Engineer: The target is a helix-turn-helix domain from Clostridium: MNNKFLFEEFKKKNITISKLACECKLAYATCYDILSGKKKNPSISSVHKIASYLNISIDKLMEDGSDEKSCIED

The starting design is a 73-residue minibinder: SNEAQVMGLLKSPEAKRLFRETVRAIRNGASKETVEGMIKRLAKTIPDKSSADIVASYLRDLYIEVAEARAAG

Predicted starting complex, target first:
């Protein structure tokens, strides 16, 4: 997962992790760990919720770590 | 709630007490310097670094949210 891209898009929204967690219905610690890069294998459900709220492409977010998407397109 | 979940990361009565005091101070308009000092003291009571980082992040977010609410009102 492209954590740098995710964190940059999060910063553009100018919101707190608390706001993100509430809106995504995710635990605060889960959002913190995903955004900080501590969670190396976040669940697809959690990533999808965050990407949907931030209005970003999950394909672009998963570009570096998603062999499934590369295989499908190819 | 986010506050209750973050409190659940704290295992000692001292850590829980300092967390509650810090939240109260933020909501009562304590200065940034005071809040940072309280966060630093609280972090020393949390042996797990991951938990300490999360708790500090939450309290800094709360400070920002309270500061924004004051600017809006």
């Amino acid at each position: 997962m492209n954590n740098k891209f995710l964190f940059e898009e999060f910063k553009k929204k100018n919101i707190t992790i608390s706001k993100l967690a509430c809106e995504c219905k995710l635990a605060y610690a889960t959002c913190y760990d995903i955004l900080s890069g501590k969670k190396k294998n976040p669940s697809i459900s959690s990533v999808h919720k965050i990407a949907s709220y931030l209005n970003i492409s999950i394909d672009k977010l998963m570009e570096d770590g998603s062999d499934e998407k590369s295989c499908i397109e190819d | 709630s986010n506050e209750a979940q973050v409190m659940g990361l704290l295992k000692s009565p001292e850590a829980k007490r300092l967390f509650r005091e810090t939240v109260r101070a933020i909501r009562n308009g304590a200065s940034k310097e005071t809040v940072e000092g309280m966060i630093k003291r609280l972090a020393k009571t949390i042996p797990d670094k991951s938990s300490a980082d999360i708790v500090a992040s939450y309290l800094r977010d709360l400070y920002i949210e309270v500061a924004e609410a004051r600017a809006a009102g």

How does it sit?

Analyst: All structures and outcomes here are computed, not measured. The binder's first and fourth helices gather around target Tyr28. From helix 1, Asn2, Gln5 and Val6 meet that residue. Along helix 4, Asp53, Ile54, Ser57, Tyr58, Asp61 and Glu65 cover a surface running from target Lys38 and Tyr32, past Tyr28, to Ile17 and Thr16.

Engineer: What does D53T do to affinity for the target?

Analyst: It reduces predicted affinity. Binder Asp53 forms a salt bridge with target Lys38, in a loop. Threonine rests against target Tyr32 instead, which apparently does not make up for the lost charge pair.

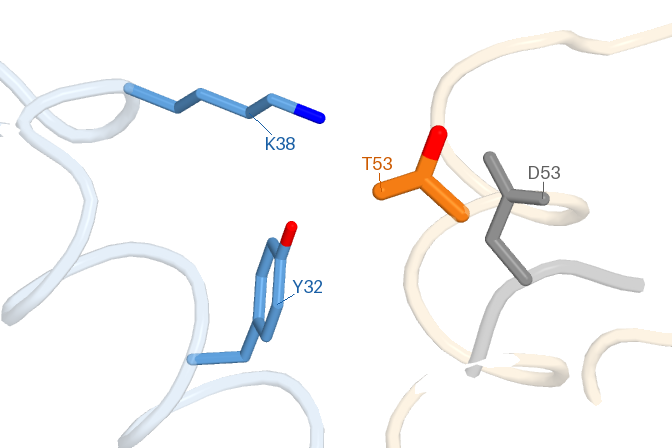
D53T near target Tyr32 and Lys38, with the old side chain gray, the new one orange and target residues blue. Throughout, dashed lines are the polar contacts of just the one model drawn; the text counts only contacts that most of the models share.

Engineer: What happens to binding in the Q5M mutant?

Analyst: Predicted binding drops sharply. Binder Gln5 lies against target Ala27 and hydrogen-bonds to the backbone of Tyr28. With methionine, the complex has no reliable placement. Its length is similar, so the missing amide is the likely problem.

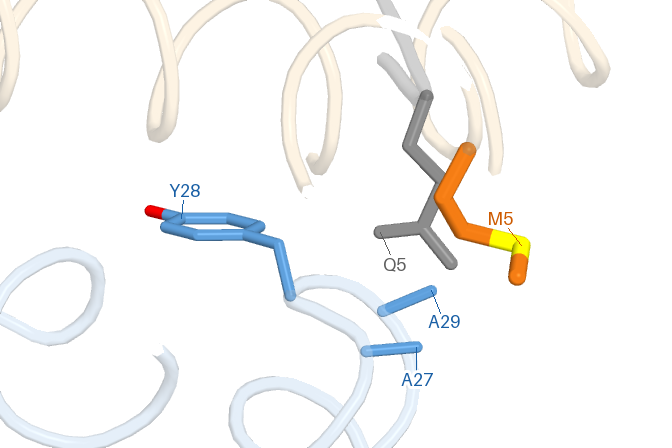
Q5M with target Ala27, Tyr28 and Ala29.

Engineer: Would swapping the best design so far for D61G improve binding?

Analyst: No, it is a large predicted setback. Binder Asp61 touches target Thr16 and hydrogen-bonds to Tyr28 and the Ile17 backbone. Glycine offers no side chain for this and can loosen a helix, and the docking becomes uncertain.

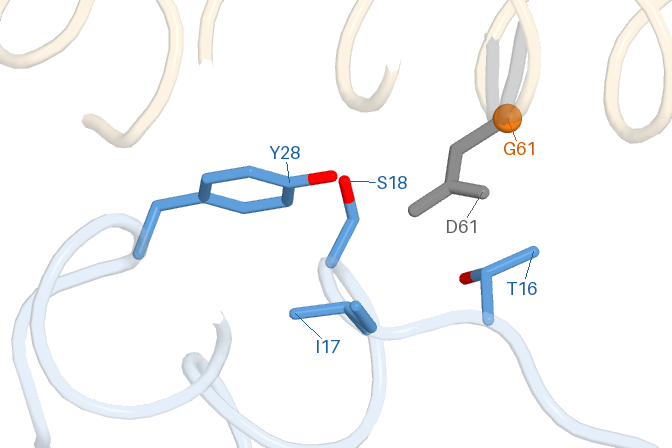
D61G overlaid on the earlier design's pose, with target Thr16, Ile17, Ser18 and Tyr28.

Engineer: What does G8A do to affinity?

Analyst: It leaves predicted affinity about the same. Neither residue at this helix 1 position makes lasting contact with the target. Alanine generally suits helices better, but no benefit shows, and Gly8 stays.

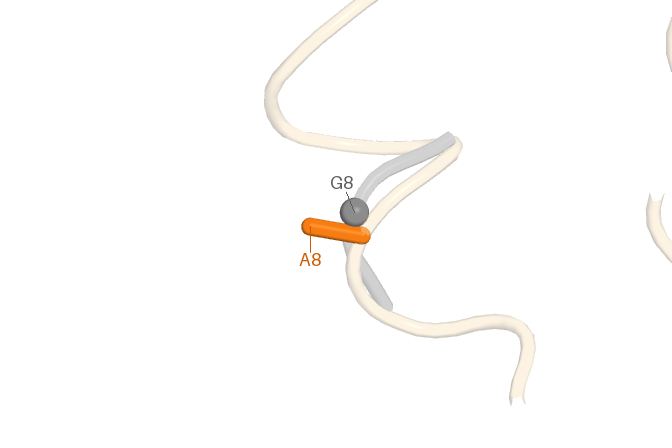
G8A, with no target residue near enough to draw.

Engineer: What happens with D61L?

Analyst: Binding is expected to fall steeply, with no dependable pose. Leucine has roughly aspartate's shape but cannot accept hydrogen bonds from target Tyr28 or the Ile17 backbone. Filling the space seems insufficient.

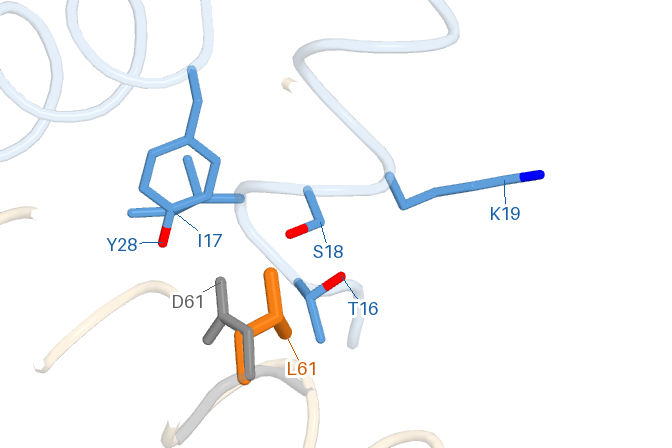
D61L overlaid on the earlier pose, with target Thr16, Ile17, Ser18, Lys19 and Tyr28.

Engineer: Would Y58F be an improvement?

Analyst: No, it is a lateral change in the predictions, and is not kept. Like binder Tyr58, phenylalanine packs against target Tyr28 and hydrogen-bonds to it through the main chain. The binder's hydroxyl appears dispensable.

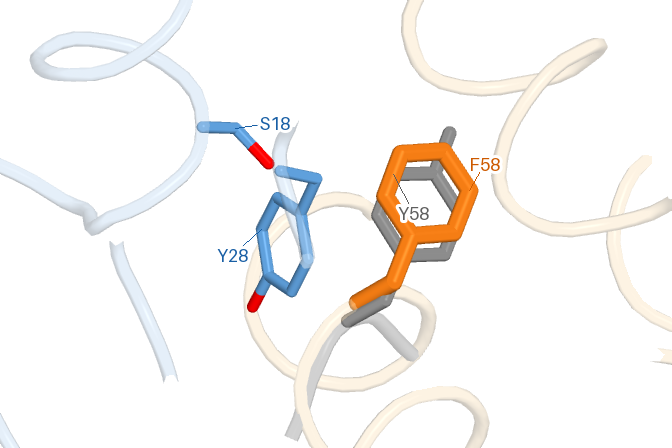
Y58F with target Ser18 and Tyr28.

Engineer: What does Y58M do to affinity?

Analyst: It raises predicted affinity, making this the best design so far. Methionine keeps the same packing and main-chain bond to target Tyr28, so the contacts do not explain the gain. A flexible chain may fit there more comfortably than either ring.

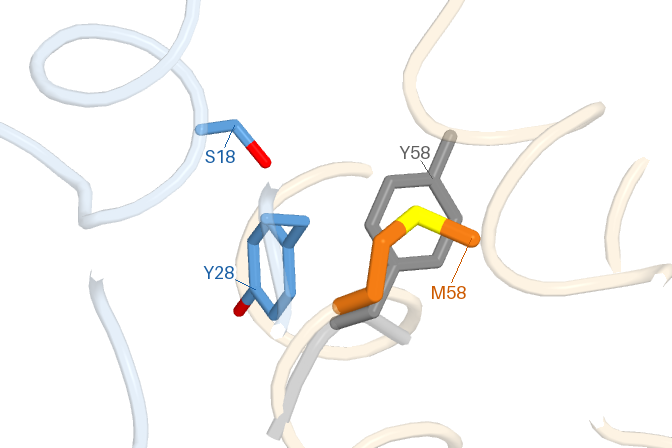
Y58M with target Ser18 and Tyr28.

Engineer: What happens when E65K is added to that design?

Analyst: Modelled binding goes down a long way. Binder Glu65 touches and hydrogen-bonds to target Thr16, while the lysine mutant finds no convincing pose. The mutation removes a hydrogen-bond acceptor and may bring a positive charge unfavorably near target Lys19.

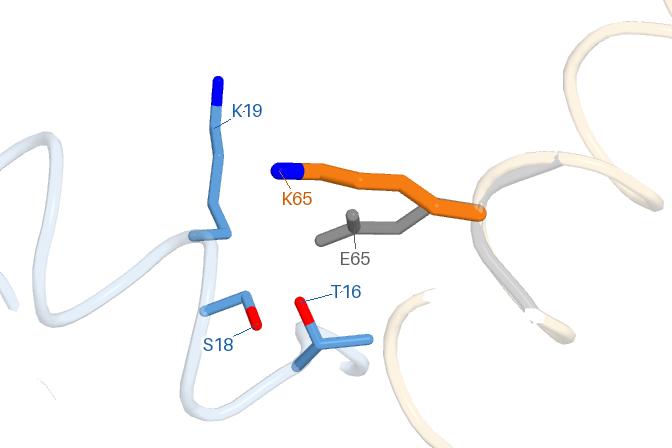
E65K overlaid on the earlier pose, with target Thr16, Ser18 and Lys19.

Engineer: Would S57F improve on the best design so far?

Analyst: No, the predictions make it a major setback. Binder Ser57 sits against target Tyr28 and Tyr32, bonding to Tyr28 through both its hydroxyl and its backbone. With phenylalanine the placement is unreliable, perhaps because a rigid ring crowds the tyrosines and cannot replace the hydroxyl.

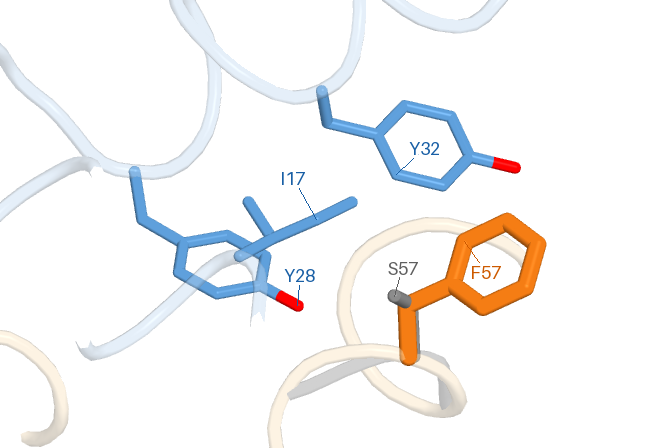
S57F overlaid on the earlier pose, with target Ile17, Tyr28 and Tyr32.

Engineer: What does S57L do to affinity?

Analyst: It greatly reduces predicted affinity, again leaving the pose unresolved. Leucine also gives up the hydroxyl's bond to target Tyr28, and its branched, nonpolar bulk may fit poorly so close to the helix.

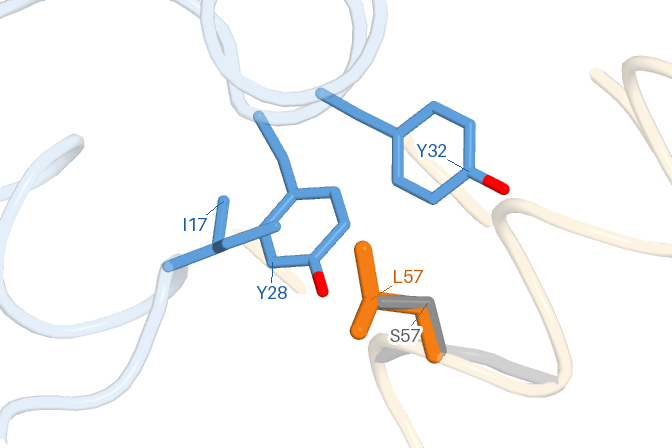
S57L overlaid on the earlier pose, with target Ile17, Tyr28 and Tyr32.

Engineer: What happens to binding with D61S?

Analyst: It is predicted to fall sharply, and the docking is uncertain. In the design carrying Met58, binder Asp61 bonds to the side chain and backbone of target Ser18, as well as to Tyr28 and the Ile17 backbone. Serine is polar, but probably too short to serve all these partners with a single oxygen.

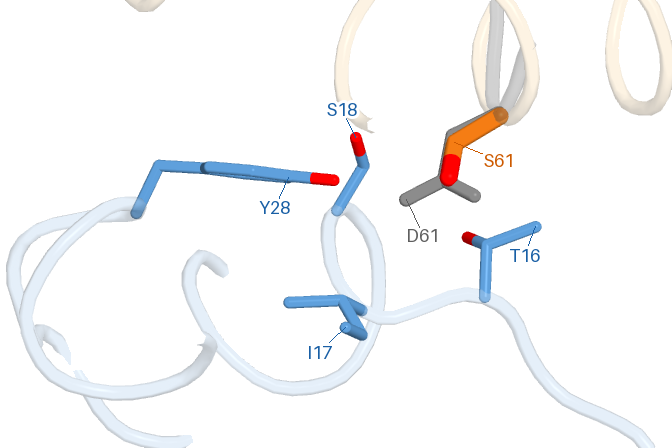
D61S overlaid on the earlier pose, with target Thr16, Ile17, Ser18 and Tyr28.

Engineer: Would switching to I54E help?

Analyst: No, it is a severe predicted setback. Binder Ile54 nestles against target Tyr28, Ala29 and Tyr32, and the glutamate mutant has no trustworthy pose. Burying a charge on this largely nonpolar patch is probably costly, especially with target Asp33 nearby.

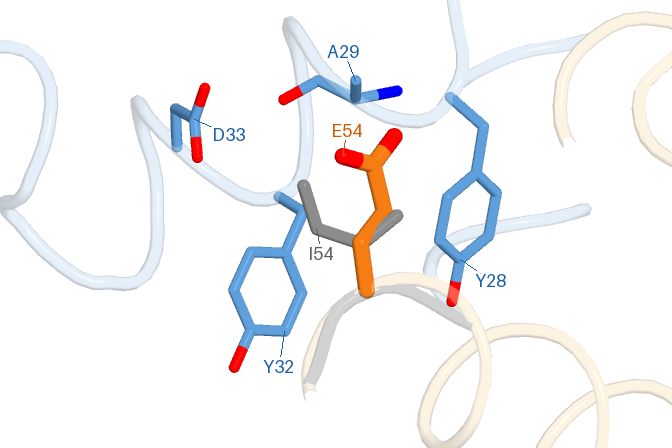
I54E overlaid on the earlier pose, with target Tyr28, Ala29, Tyr32 and Asp33.

Engineer: What does S57R do to affinity?

Analyst: It raises predicted affinity, and joins Met58 in the best design so far. Arginine gives up serine's bonds to target Tyr28, but lies along Ile17, Tyr32 and Ile72 and forms a salt bridge with Glu73. So this position can take a large residue. Unlike phenylalanine or leucine, arginine has a slender, flexible stem and a charged tip, which plausibly let it thread through and repay the lost bonds.

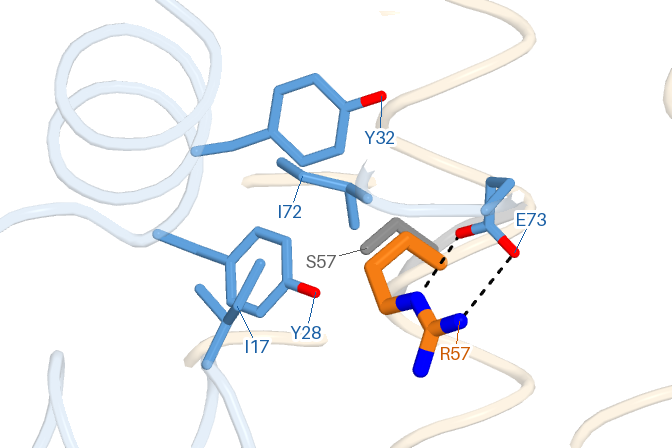
S57R with target Ile17, Tyr28, Tyr32, Ile72 and Glu73.

Engineer: What happens to binding with N2P?

Analyst: Predicted binding goes up, and this mutation is carried forward too. Binder Asn2 touches only target Tyr28, whereas proline also reaches Ser18 and Cys22. Proline is well tolerated at the start of a helix, and its compact ring seems to suit this patch.

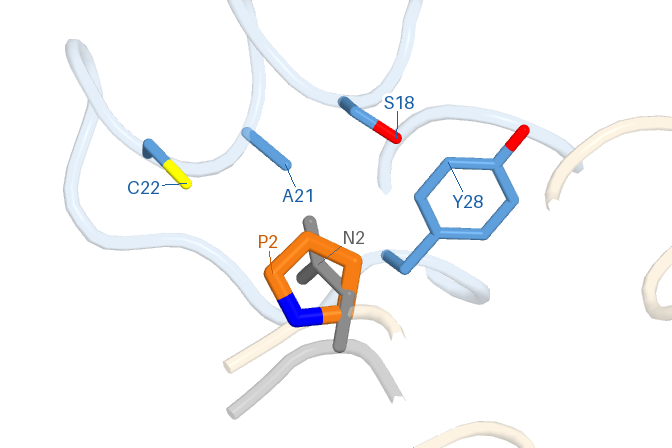
N2P with target Ser18, Ala21, Cys22 and Tyr28.

Engineer: Would I64K improve on that?

Analyst: No, it is a predicted setback. Binder Ile64, on helix 4, rests against target Thr16. Lysine keeps that contact and adds a hydrogen bond to target Asn14, so the contacts alone do not account for the decline. An exposed bond may be worth less than isoleucine's firmer packing.

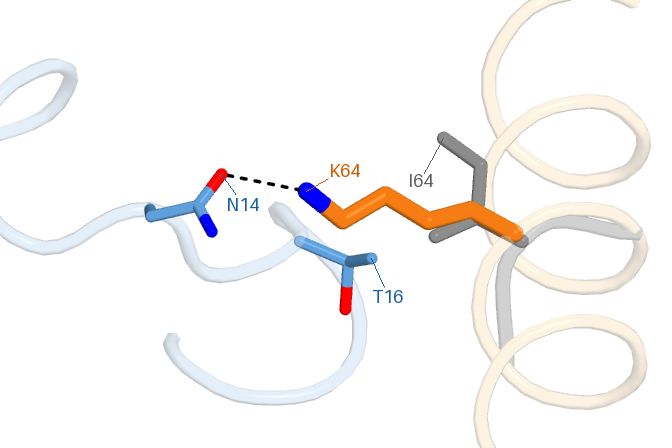
I64K with target Asn14 and Thr16.

Engineer: What does T45A do to affinity?

Analyst: It leaves computed affinity essentially unchanged. This position is on binder helix 3, where neither residue steadily touches the target. Thr45 stays.

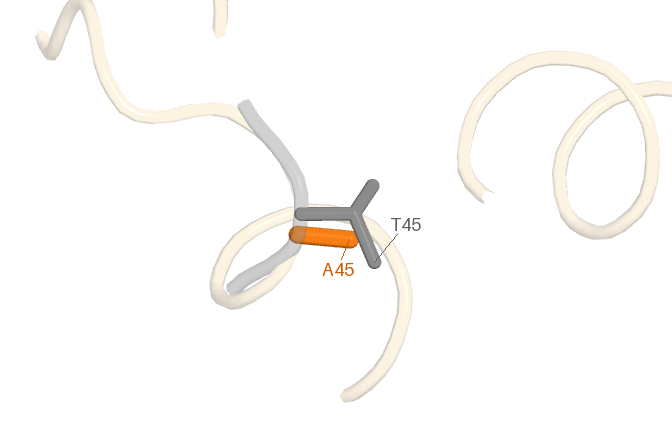
T45A, with no target residue near enough to draw.

Engineer: What happens to binding with P2T?

Analyst: It is expected to drop substantially. Threonine still touches target Tyr28 and hydrogen-bonds to Ser18, but loses proline's packing against Ser18 and Cys22. Elsewhere, binder Arg57 loses its salt bridge to target Glu73, and binder Asp61 loses its bonds to Ser18. This suggests that proline helps seat the wider interface.

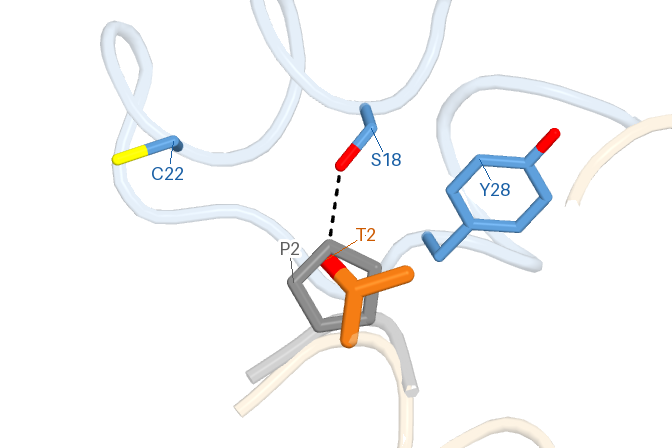
P2T with target Ser18, Cys22 and Tyr28.

Engineer: Which design is best overall?

Analyst: The one carrying Y58M, S57R and N2P. It has a confidently modelled interface and is predicted to bind far better than the start: SPEAQVMGLLKSPEAKRLFRETVRAIRNGASKETVEGMIKRLAKTIPDKSSADIVARMLRDLYIEVAEARAAG

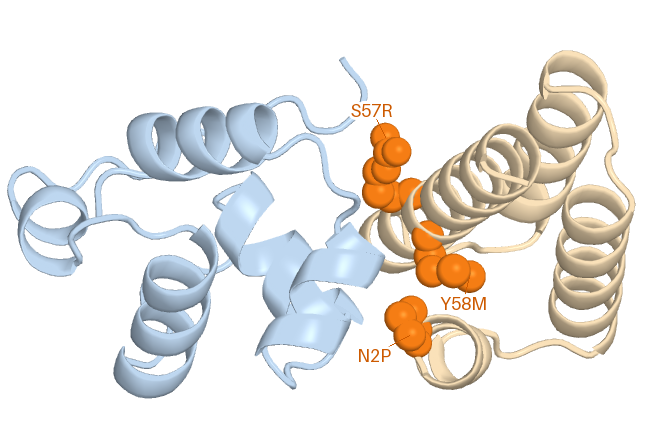
The final complex, with the target pale blue, the binder pale orange and the side chains that differ from the start as orange spheres.

Engineer: What does this target want from a binder?

Analyst: The predictions favor surrounding target Tyr28 with nonpolar side chains and well-placed hydrogen bonds. On the binder, that means a compact proline at position 2, hydrophobic Ile54 and flexible Met58, together with Gln5's amide reaching the target backbone. Val6 also packs there, though no mutant tests it.

Along helix 4, they favor carboxylates at Asp61 for target Ile17, Ser18 and Tyr28, at Glu65 for Thr16, and at Asp53 for Lys38. Asp61 tolerates none of the replacements tried. Position 57 does best with a long, positive arginine reaching target Glu73, which binder Arg60 also pairs with, and position 64 prefers isoleucine to lysine.

They argue against removing those polar anchors, putting a negative charge at 54 or a positive one at 65, and placing bulky, purely nonpolar residues at 57. Trading packing for a new hydrogen bond does not pay at 2 or 64, and alanine at 8 or 45, away from the target, makes little predicted difference.